# Tuning a minibinder against an archaeal protein

The target is the dinitrogenase iron-molybdenum cofactor protein from Archaea.

Target sequence: MLFRWLTMRIAFASDMDKGLESIVSRKFGRSAYFIIVELDDNKNILKVESIKNPASMAAGGAGIKAVQELVNRSVDIAVAGAFGPNAMAALVETGIKYYTISDVSVKEALEKVLSG

Starting minibinder: SEEELKELMDLIKDFFKDDDQKYTIIPDDDGTVTVSNGNEDVIDSLIQYLESKGYSAYPPYLKTKKGFTFYAVVNPERLQ

A model of the two together, with the target as the first chain:
Amino acid sequence: MLFRWLTMRIAFASDMDKGLESIVSRKFGRSAYFIIVELDDNKNILKVESIKNPASMAAGGAGIKAVQELVNRSVDIAVAGAFGPNAMAALVETGIKYYTISDVSVKEALEKVLSG
Amino acid sequence: SEEELKELMDLIKDFFKDDDQKYTIIPDDDGTVTVSNGNEDVIDSLIQYLESKGYSAYPPYLKTKKGFTFYAVVNPERLQ
């Protein structure tokens, strides 16, 4: 076996920069941060990082701009409480899966995503 | 406003009225209107047309599983 999936990257929308303790935001496109969790093949956490969401203050098109950022960072799964129609269409077209979960910690939301 | 949005939507539909190519018009919760097409030249032409009518528009794009999707994100409020 020469090749395999090396990592999976899951982005959680949040208005907090507290890693796994951050609370998942209700809104995807205008959250202040994305908390990105990188996992190995066995679902072990390799890295937790926060990025500022460049779309949070966009005059328009925040959902598309946010998805563009996630594509640039090789994100496989997006998590937020709600996704606007332009964000949903963009996620589908880019192959990023998405889950609607909010108002829980990133850690709890991650457990829910991984148990499916 | 509702009137500004309707006027913009009508201009976009008029731009595409003789074109059977697939396009999507999705109003957003931030008050802008997003038009998408797989053809960059179509989006560039639409933006030029709307700017000639006094609208502000910009062209984000995404790399997708099938190539690229090009967008016009348009503010229904005209530039002064």

All structures and binding changes here are a model's predictions, not measurements.

## 1. Thr64 to Ser

The binder's Thr64, a loop residue resting against the target's Glu93, becomes Ser. The variant ranks about level with the starting design, which remains the running best. Ser64 only grazes target Glu93 and Thr94, and a backbone hydrogen bond to target Gln68 passes from binder Tyr61 to Lys63. The missing methyl group seems to matter little.

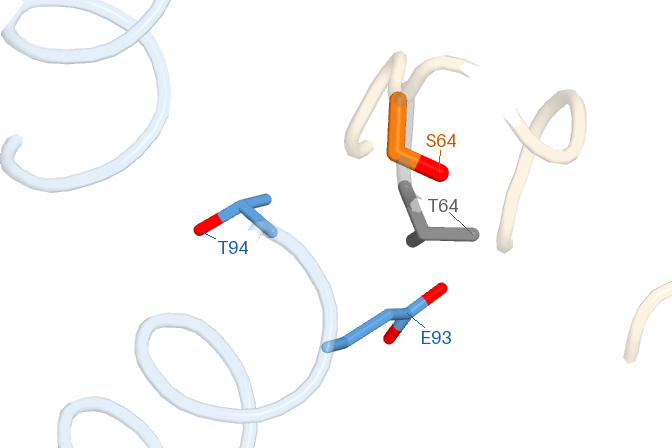
Thr64 to Ser, with the old side chain in gray, the new one in orange, and target Glu93 and Thr94 in blue. The close-ups each come from a single predicted structure, whose polar contacts are dashed; a bond that most other predictions lack is treated as absent in the text.

## 2. Thr64 to Ile, Tyr71 to Phe

Thr64, beside target Glu93, now becomes Ile, while Tyr71, which meets target Ile64 from the binder's fourth strand, becomes Phe. The pair comes out behind in the prediction and is dropped. Phe71 keeps its contact, but the new Ile only brushes the target, and binder Ile26, Asp30 and Tyr61 lose hydrogen bonds while Tyr58 gains one. Either substitution could be shifting how the binder sits.

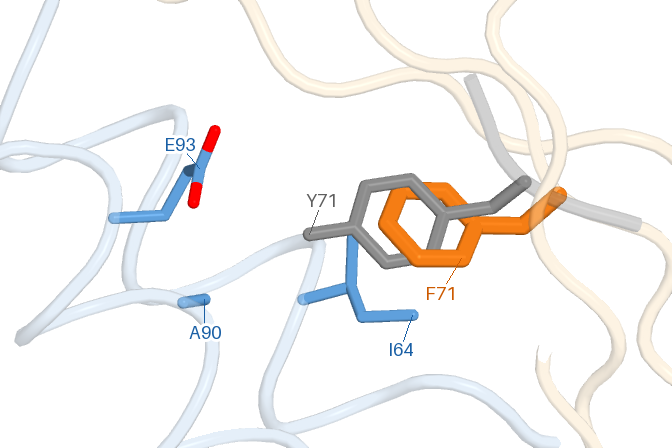
Tyr71 to Phe, with target Ile64, Ala90 and Glu93.

## 3. Ala57 to Val, Pro60 to Leu, Lys66 to Arg

Of these binder residues, only Pro60 in the third strand has a steady partner, target Ile64. Ala57 lies in the same strand and Lys66 in a loop. The variant ranks better and becomes the running best. Leu60 covers target Gly61 as well as Ile64, and binder Lys65 settles against target Thr94, though binder Asp30 loses its hydrogen bond to Gly61. Val57 and Arg66 make no lasting contact. Leucine's longer nonpolar reach is a plausible cause, but none of the three is tested alone.

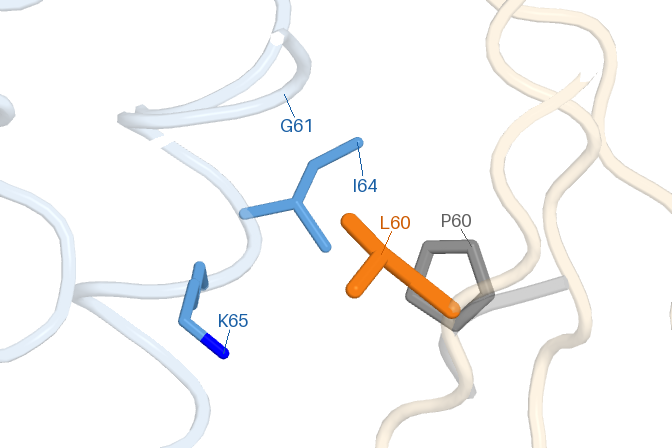
Pro60 to Leu, with target Gly61, Ile64 and Lys65.

## 4. Tyr61 to Trp, Val73 to Leu

Both substitutions add bulk. Tyr61, in the third strand, hydrogen-bonds through its backbone to target Gln68, and Val73, in the fourth, lies on target Gly60 and Gly61. By the model, this variant is less likely to bind, so it is set aside. Trp61 keeps the bond, but Leu73 hardly meets the glycines and binder Leu60 shifts from target Gly61 to Lys65. Glycines offer only backbone, which may be too flat a seat for Leu73.

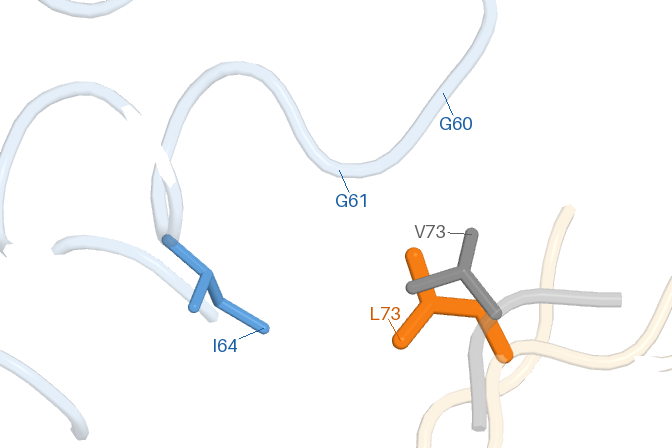
Val73 to Leu, with target Gly60, Gly61 and Ile64.

## 5. Thr64 to Ser

Ser again replaces the loop threonine that touches target Glu93, this time in the design from variant 3. The ranking hardly moves, and Thr64 stays. Ser64 leans on target Thr94, and the backbone bond to target Gln68 again passes from binder Tyr61 to Lys63. This stretch appears able to trade contacts at little cost.

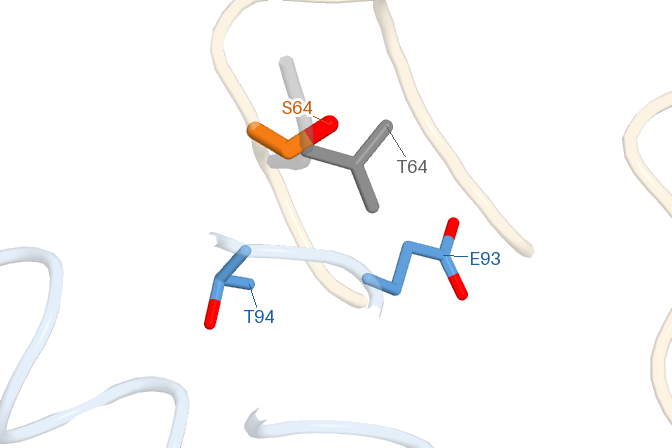
Thr64 to Ser, with target Glu93 and Thr94.

## 6. Tyr61 to Thr, Leu62 to Asp

Tyr61 makes the backbone bond to target Gln68, and its strand neighbour Leu62 nestles among the target's helical residues Val67, Gln68, Ala90 and Thr94. With Thr and Asp in their places, the design ranks far worse and is discarded. The model cannot place the binder reliably, so there are no new contacts to read. A likely reason is the cost of stripping water from a charged carboxylate in a largely nonpolar pocket.

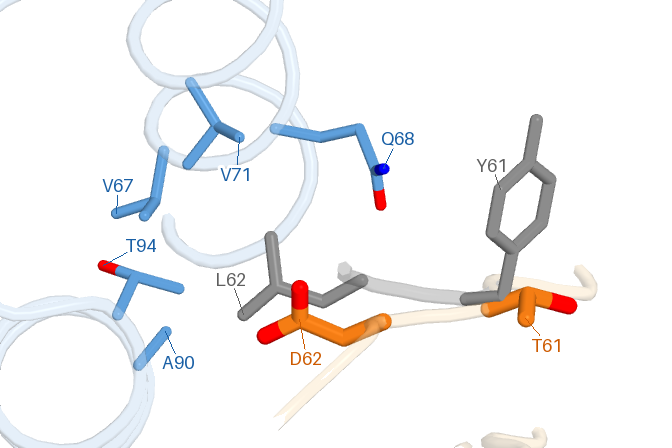
Leu62 to Asp and Tyr61 to Thr, with target Val67, Gln68, Val71, Ala90 and Thr94.

## 7. Leu62 to Glu, Tyr71 to Phe

Glu takes Leu62's place in that pocket, and Phe replaces Tyr71 over target Ile64. The prediction puts the variant far behind, and neither substitution is kept. Again no dependable binding arrangement emerges. Glutamate is closer to leucine in size than aspartate is, but probably brings the same buried charge, and Phe71 may add to the loss.

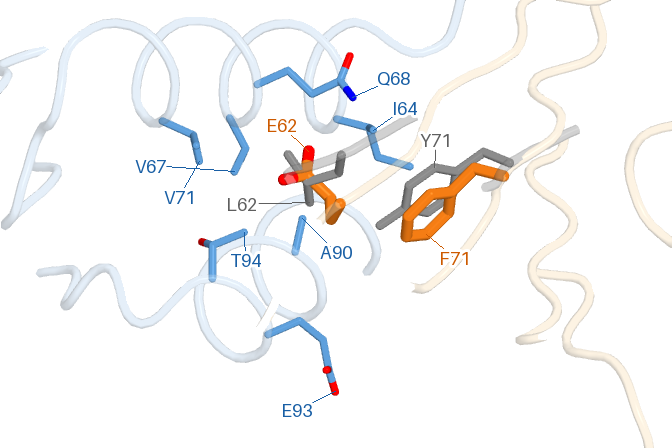
Leu62 to Glu and Tyr71 to Phe, with target residues including Ile64, Val67, Gln68 and Ala90.

## 8. Ile26 to Lys, Leu62 to Tyr

Ile26, in the first strand, lies against target Pro85 and Asn86 and makes a backbone hydrogen bond to the latter. It becomes Lys as the pocket's Leu62 becomes Tyr. The model finds binding far less likely, and the running best stands. The binder's position is too uncertain to interpret. Tyrosine may overfill the pocket, lysine may suit the proline surface poorly, or both.

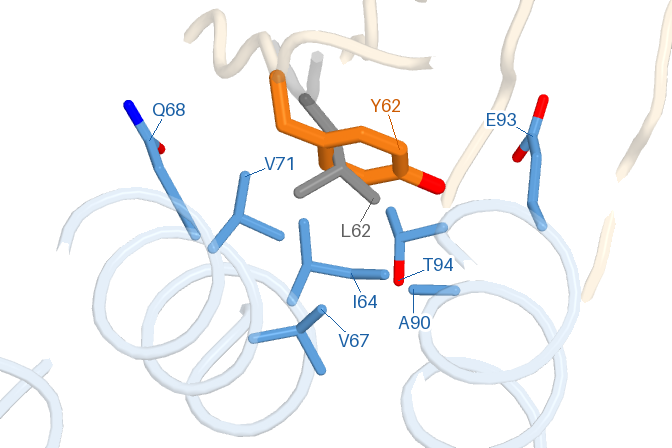
Leu62 to Tyr, with target residues including Val67, Gln68, Ala90 and Thr94.

## 9. Thr69 to Arg, Val73 to Asn

Both positions belong to the fourth strand, where Thr69 hydrogen-bonds to target Glu93 and Val73 covers target Gly60 and Gly61. The variant roughly ties with the running best and is not adopted. Arg69 scarcely reaches Glu93, forming no salt bridge despite the opposite charges. Asn73 stays on both glycines, suggesting that compactness matters more here than nonpolar character.

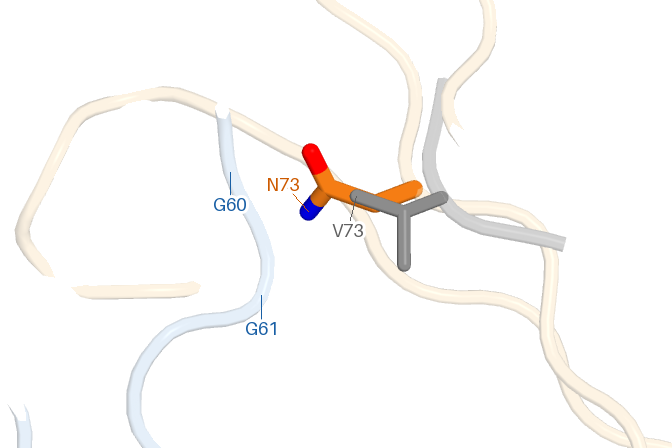
Val73 to Asn, with target Gly60 and Gly61.

## 10. Asp28 to Leu, Leu60 to Ile, Arg66 to Asn

Asp28, in the first strand, hydrogen-bonds to target Asn86, Leu60 touches target Gly61 and Ile64, and Arg66 has no steady partner. Replacing all three ranks far worse, so none is carried forward. Leu28 touches Asn86 but its side chain cannot hydrogen-bond, and binder Ile26 also loses its bond to that residue. Ile60 adds contact with target Lys65. Losing the polar grip on Asn86 probably contributes to the drop.

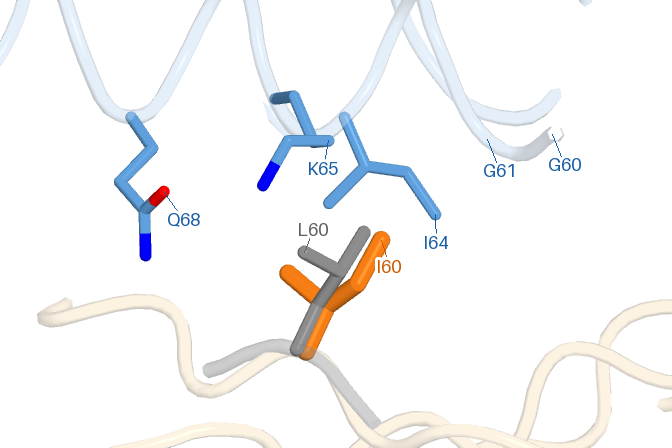
Leu60 to Ile, with target Gly60, Gly61, Ile64, Lys65 and Gln68.

## 11. Leu62 to Val, Tyr71 to Asn

Two binder side chains shrink: Leu62 in the helical pocket and Tyr71 on target Ile64. This variant falls far behind in the prediction and is dropped. The model offers no trustworthy placement for it. Valine is nonpolar but may be too short for the pocket, while asparagine lacks the ring's broad surface.

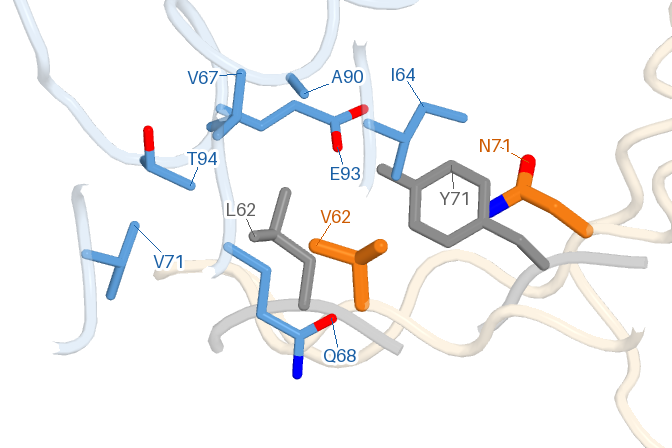
Leu62 to Val and Tyr71 to Asn, with target residues including Ile64, Val67, Ala90 and Thr94.

## 12. Thr64 to Asn, Tyr71 to Trp

Thr64, against target Glu93, becomes Asn, and Tyr71, against target Ile64, grows to Trp. The result ranks far worse, leaving the running best unchanged. Trp71 reaches target Ala90 too, but Asn64 only skims the surface, and binder Leu60 and Lys65 lose touch with target Gly61 and Thr94, respectively. The larger ring may gain its contact at its neighbours' expense.

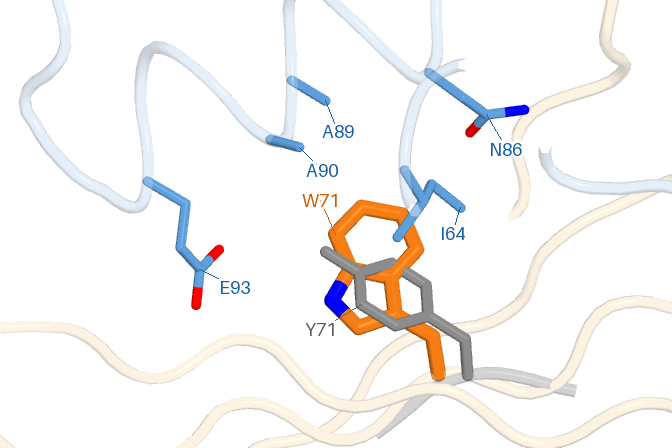
Tyr71 to Trp, with target Ile64, Asn86, Ala89, Ala90 and Glu93.

## 13. Leu60 to Ile

Leu60, which spans target Gly61 and Ile64, now changes alone. Binding is predicted to be less likely, so Leu stays. Ile60 keeps target Ile64 but trades Gly61 for target Lys65, and binder Tyr58 and Tyr71 gain hydrogen bonds. Added contacts evidently need not improve a design. Isoleucine branches nearer the backbone, a shape that may fit this spot less well.

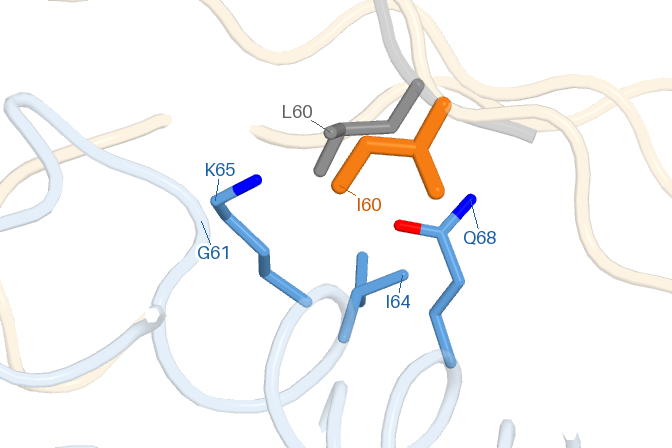
Leu60 to Ile, with target Gly61, Ile64, Lys65 and Gln68.

## 14. Asn37 to Thr

Asn37 sits in the binder's second strand, without a steady target contact. With Thr there, the design comes out ahead in the prediction and becomes the running best. Thr37 has no lasting partner either, so contacts do not explain the gain. Threonine favors strands and might steady the fold.

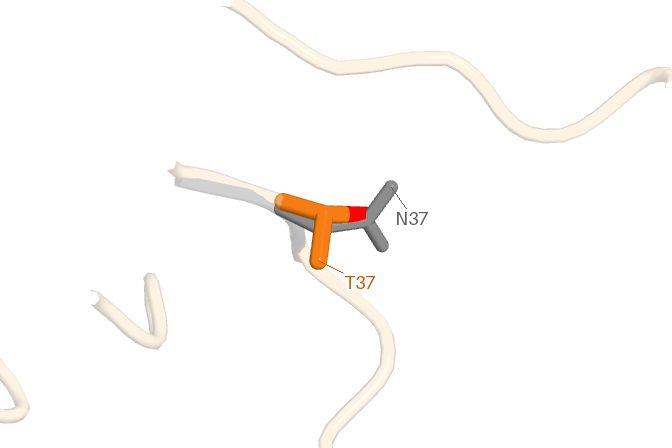
Asn37 to Thr, with no target residue near enough to draw.

## 15. Lys65 to Arg

The binder's loop residue Lys65 lies along target Thr94 and Gly95, its backbone hydrogen-bonded to that of Glu93. Arg makes no appreciable difference to the ranking and is not kept. It preserves all these contacts, as might be expected of another long, positive side chain.

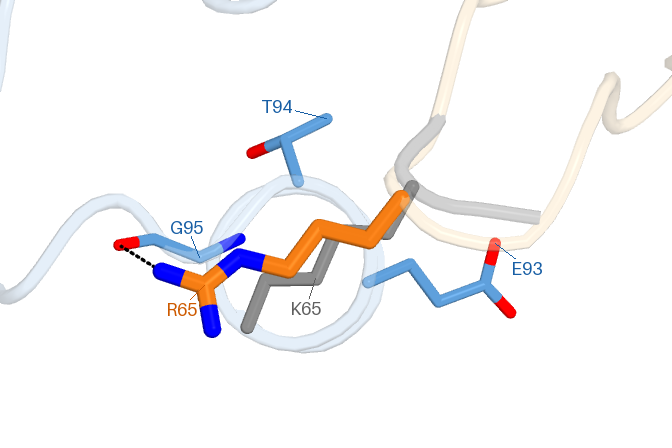
Lys65 to Arg, with target Glu93, Thr94 and Gly95.

## 16. Lys65 to Arg, Tyr71 to Leu

The same loop substitution is paired with Leu in place of Tyr71, the ring on target Ile64. By the model, the pair is far less likely to bind, and it is discarded. Leu71 still meets Ile64, but Arg65 loses its close contacts, binder Tyr61 its backbone bond, and binder Asp30 its salt bridge to target Arg30. Since Arg65 alone is neutral, losing tyrosine is the likely cause.

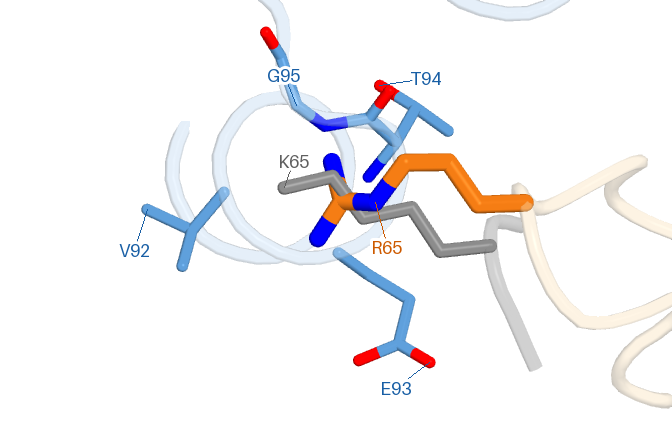
Lys65 to Arg, with target Val92, Glu93, Thr94 and Gly95.

## 17. Thr34 to Ala, Gly38 to Lys

Thr34, in the second strand, touches and hydrogen-bonds to target Asn86, while Gly38, in a loop, has no steady contact. The variant ranks better and takes over as the running best. Ala34 only brushes target Ile64 and Asn86, but Lys38 forms a salt bridge with target Glu93. The charge pair may outweigh the lost hydrogen bond, although neither substitution is tested separately.

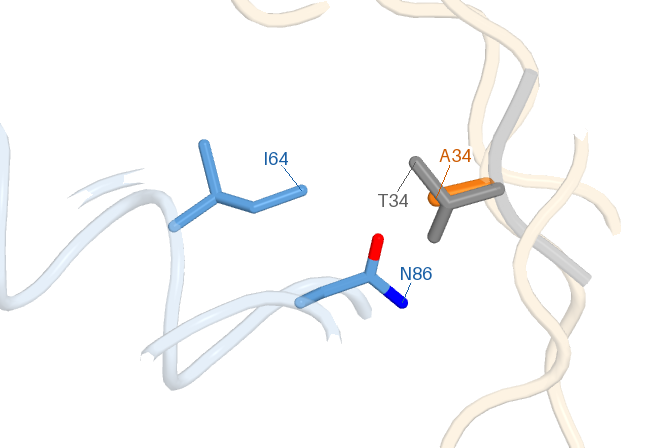
Thr34 to Ala, with target Ile64 and Asn86.

## What the predictions favor

Variant 17 is the overall best and ranks far better than the start. It carries Thr34 to Ala, Asn37 to Thr, Gly38 to Lys, Ala57 to Val, Pro60 to Leu and Lys66 to Arg, and its interface is predicted with confidence.

Final sequence: SEEELKELMDLIKDFFKDDDQKYTIIPDDDGTVAVSTKNEDVIDSLIQYLESKGYSVYPLYLKTKRGFTFYAVVNPERLQ

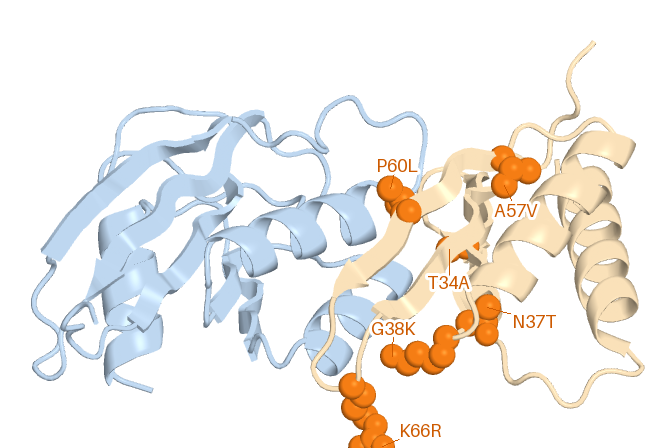
The final complex, with the target in pale blue, the binder in pale orange and the substituted side chains as orange spheres.

The predictions favor a closely fitted nonpolar centre: binder Leu62 among target Val67, Gln68, Ala90 and Thr94, with binder Leu60 and Tyr71 on target Ile64. A compact residue at binder position 73 suits the target's glycine loop, and binder Ile26 covers target Pro85.

Around that centre, they favor polar partners: hydrogen bonds from binder Asp28 and the Ile26 backbone to target Asn86, and salt bridges from binder Asp30 and Lys38 to target Arg30 and Glu93, respectively. Thr37 helps without a steady contact, and the binder's loop tolerates Ser64 or Arg65.

They argue against Ile at position 60 and, on the evidence of combined substitutions, against charge or a change of size at 62, replacing Tyr71, extra bulk at 73, and giving up Asp28's hydrogen bond.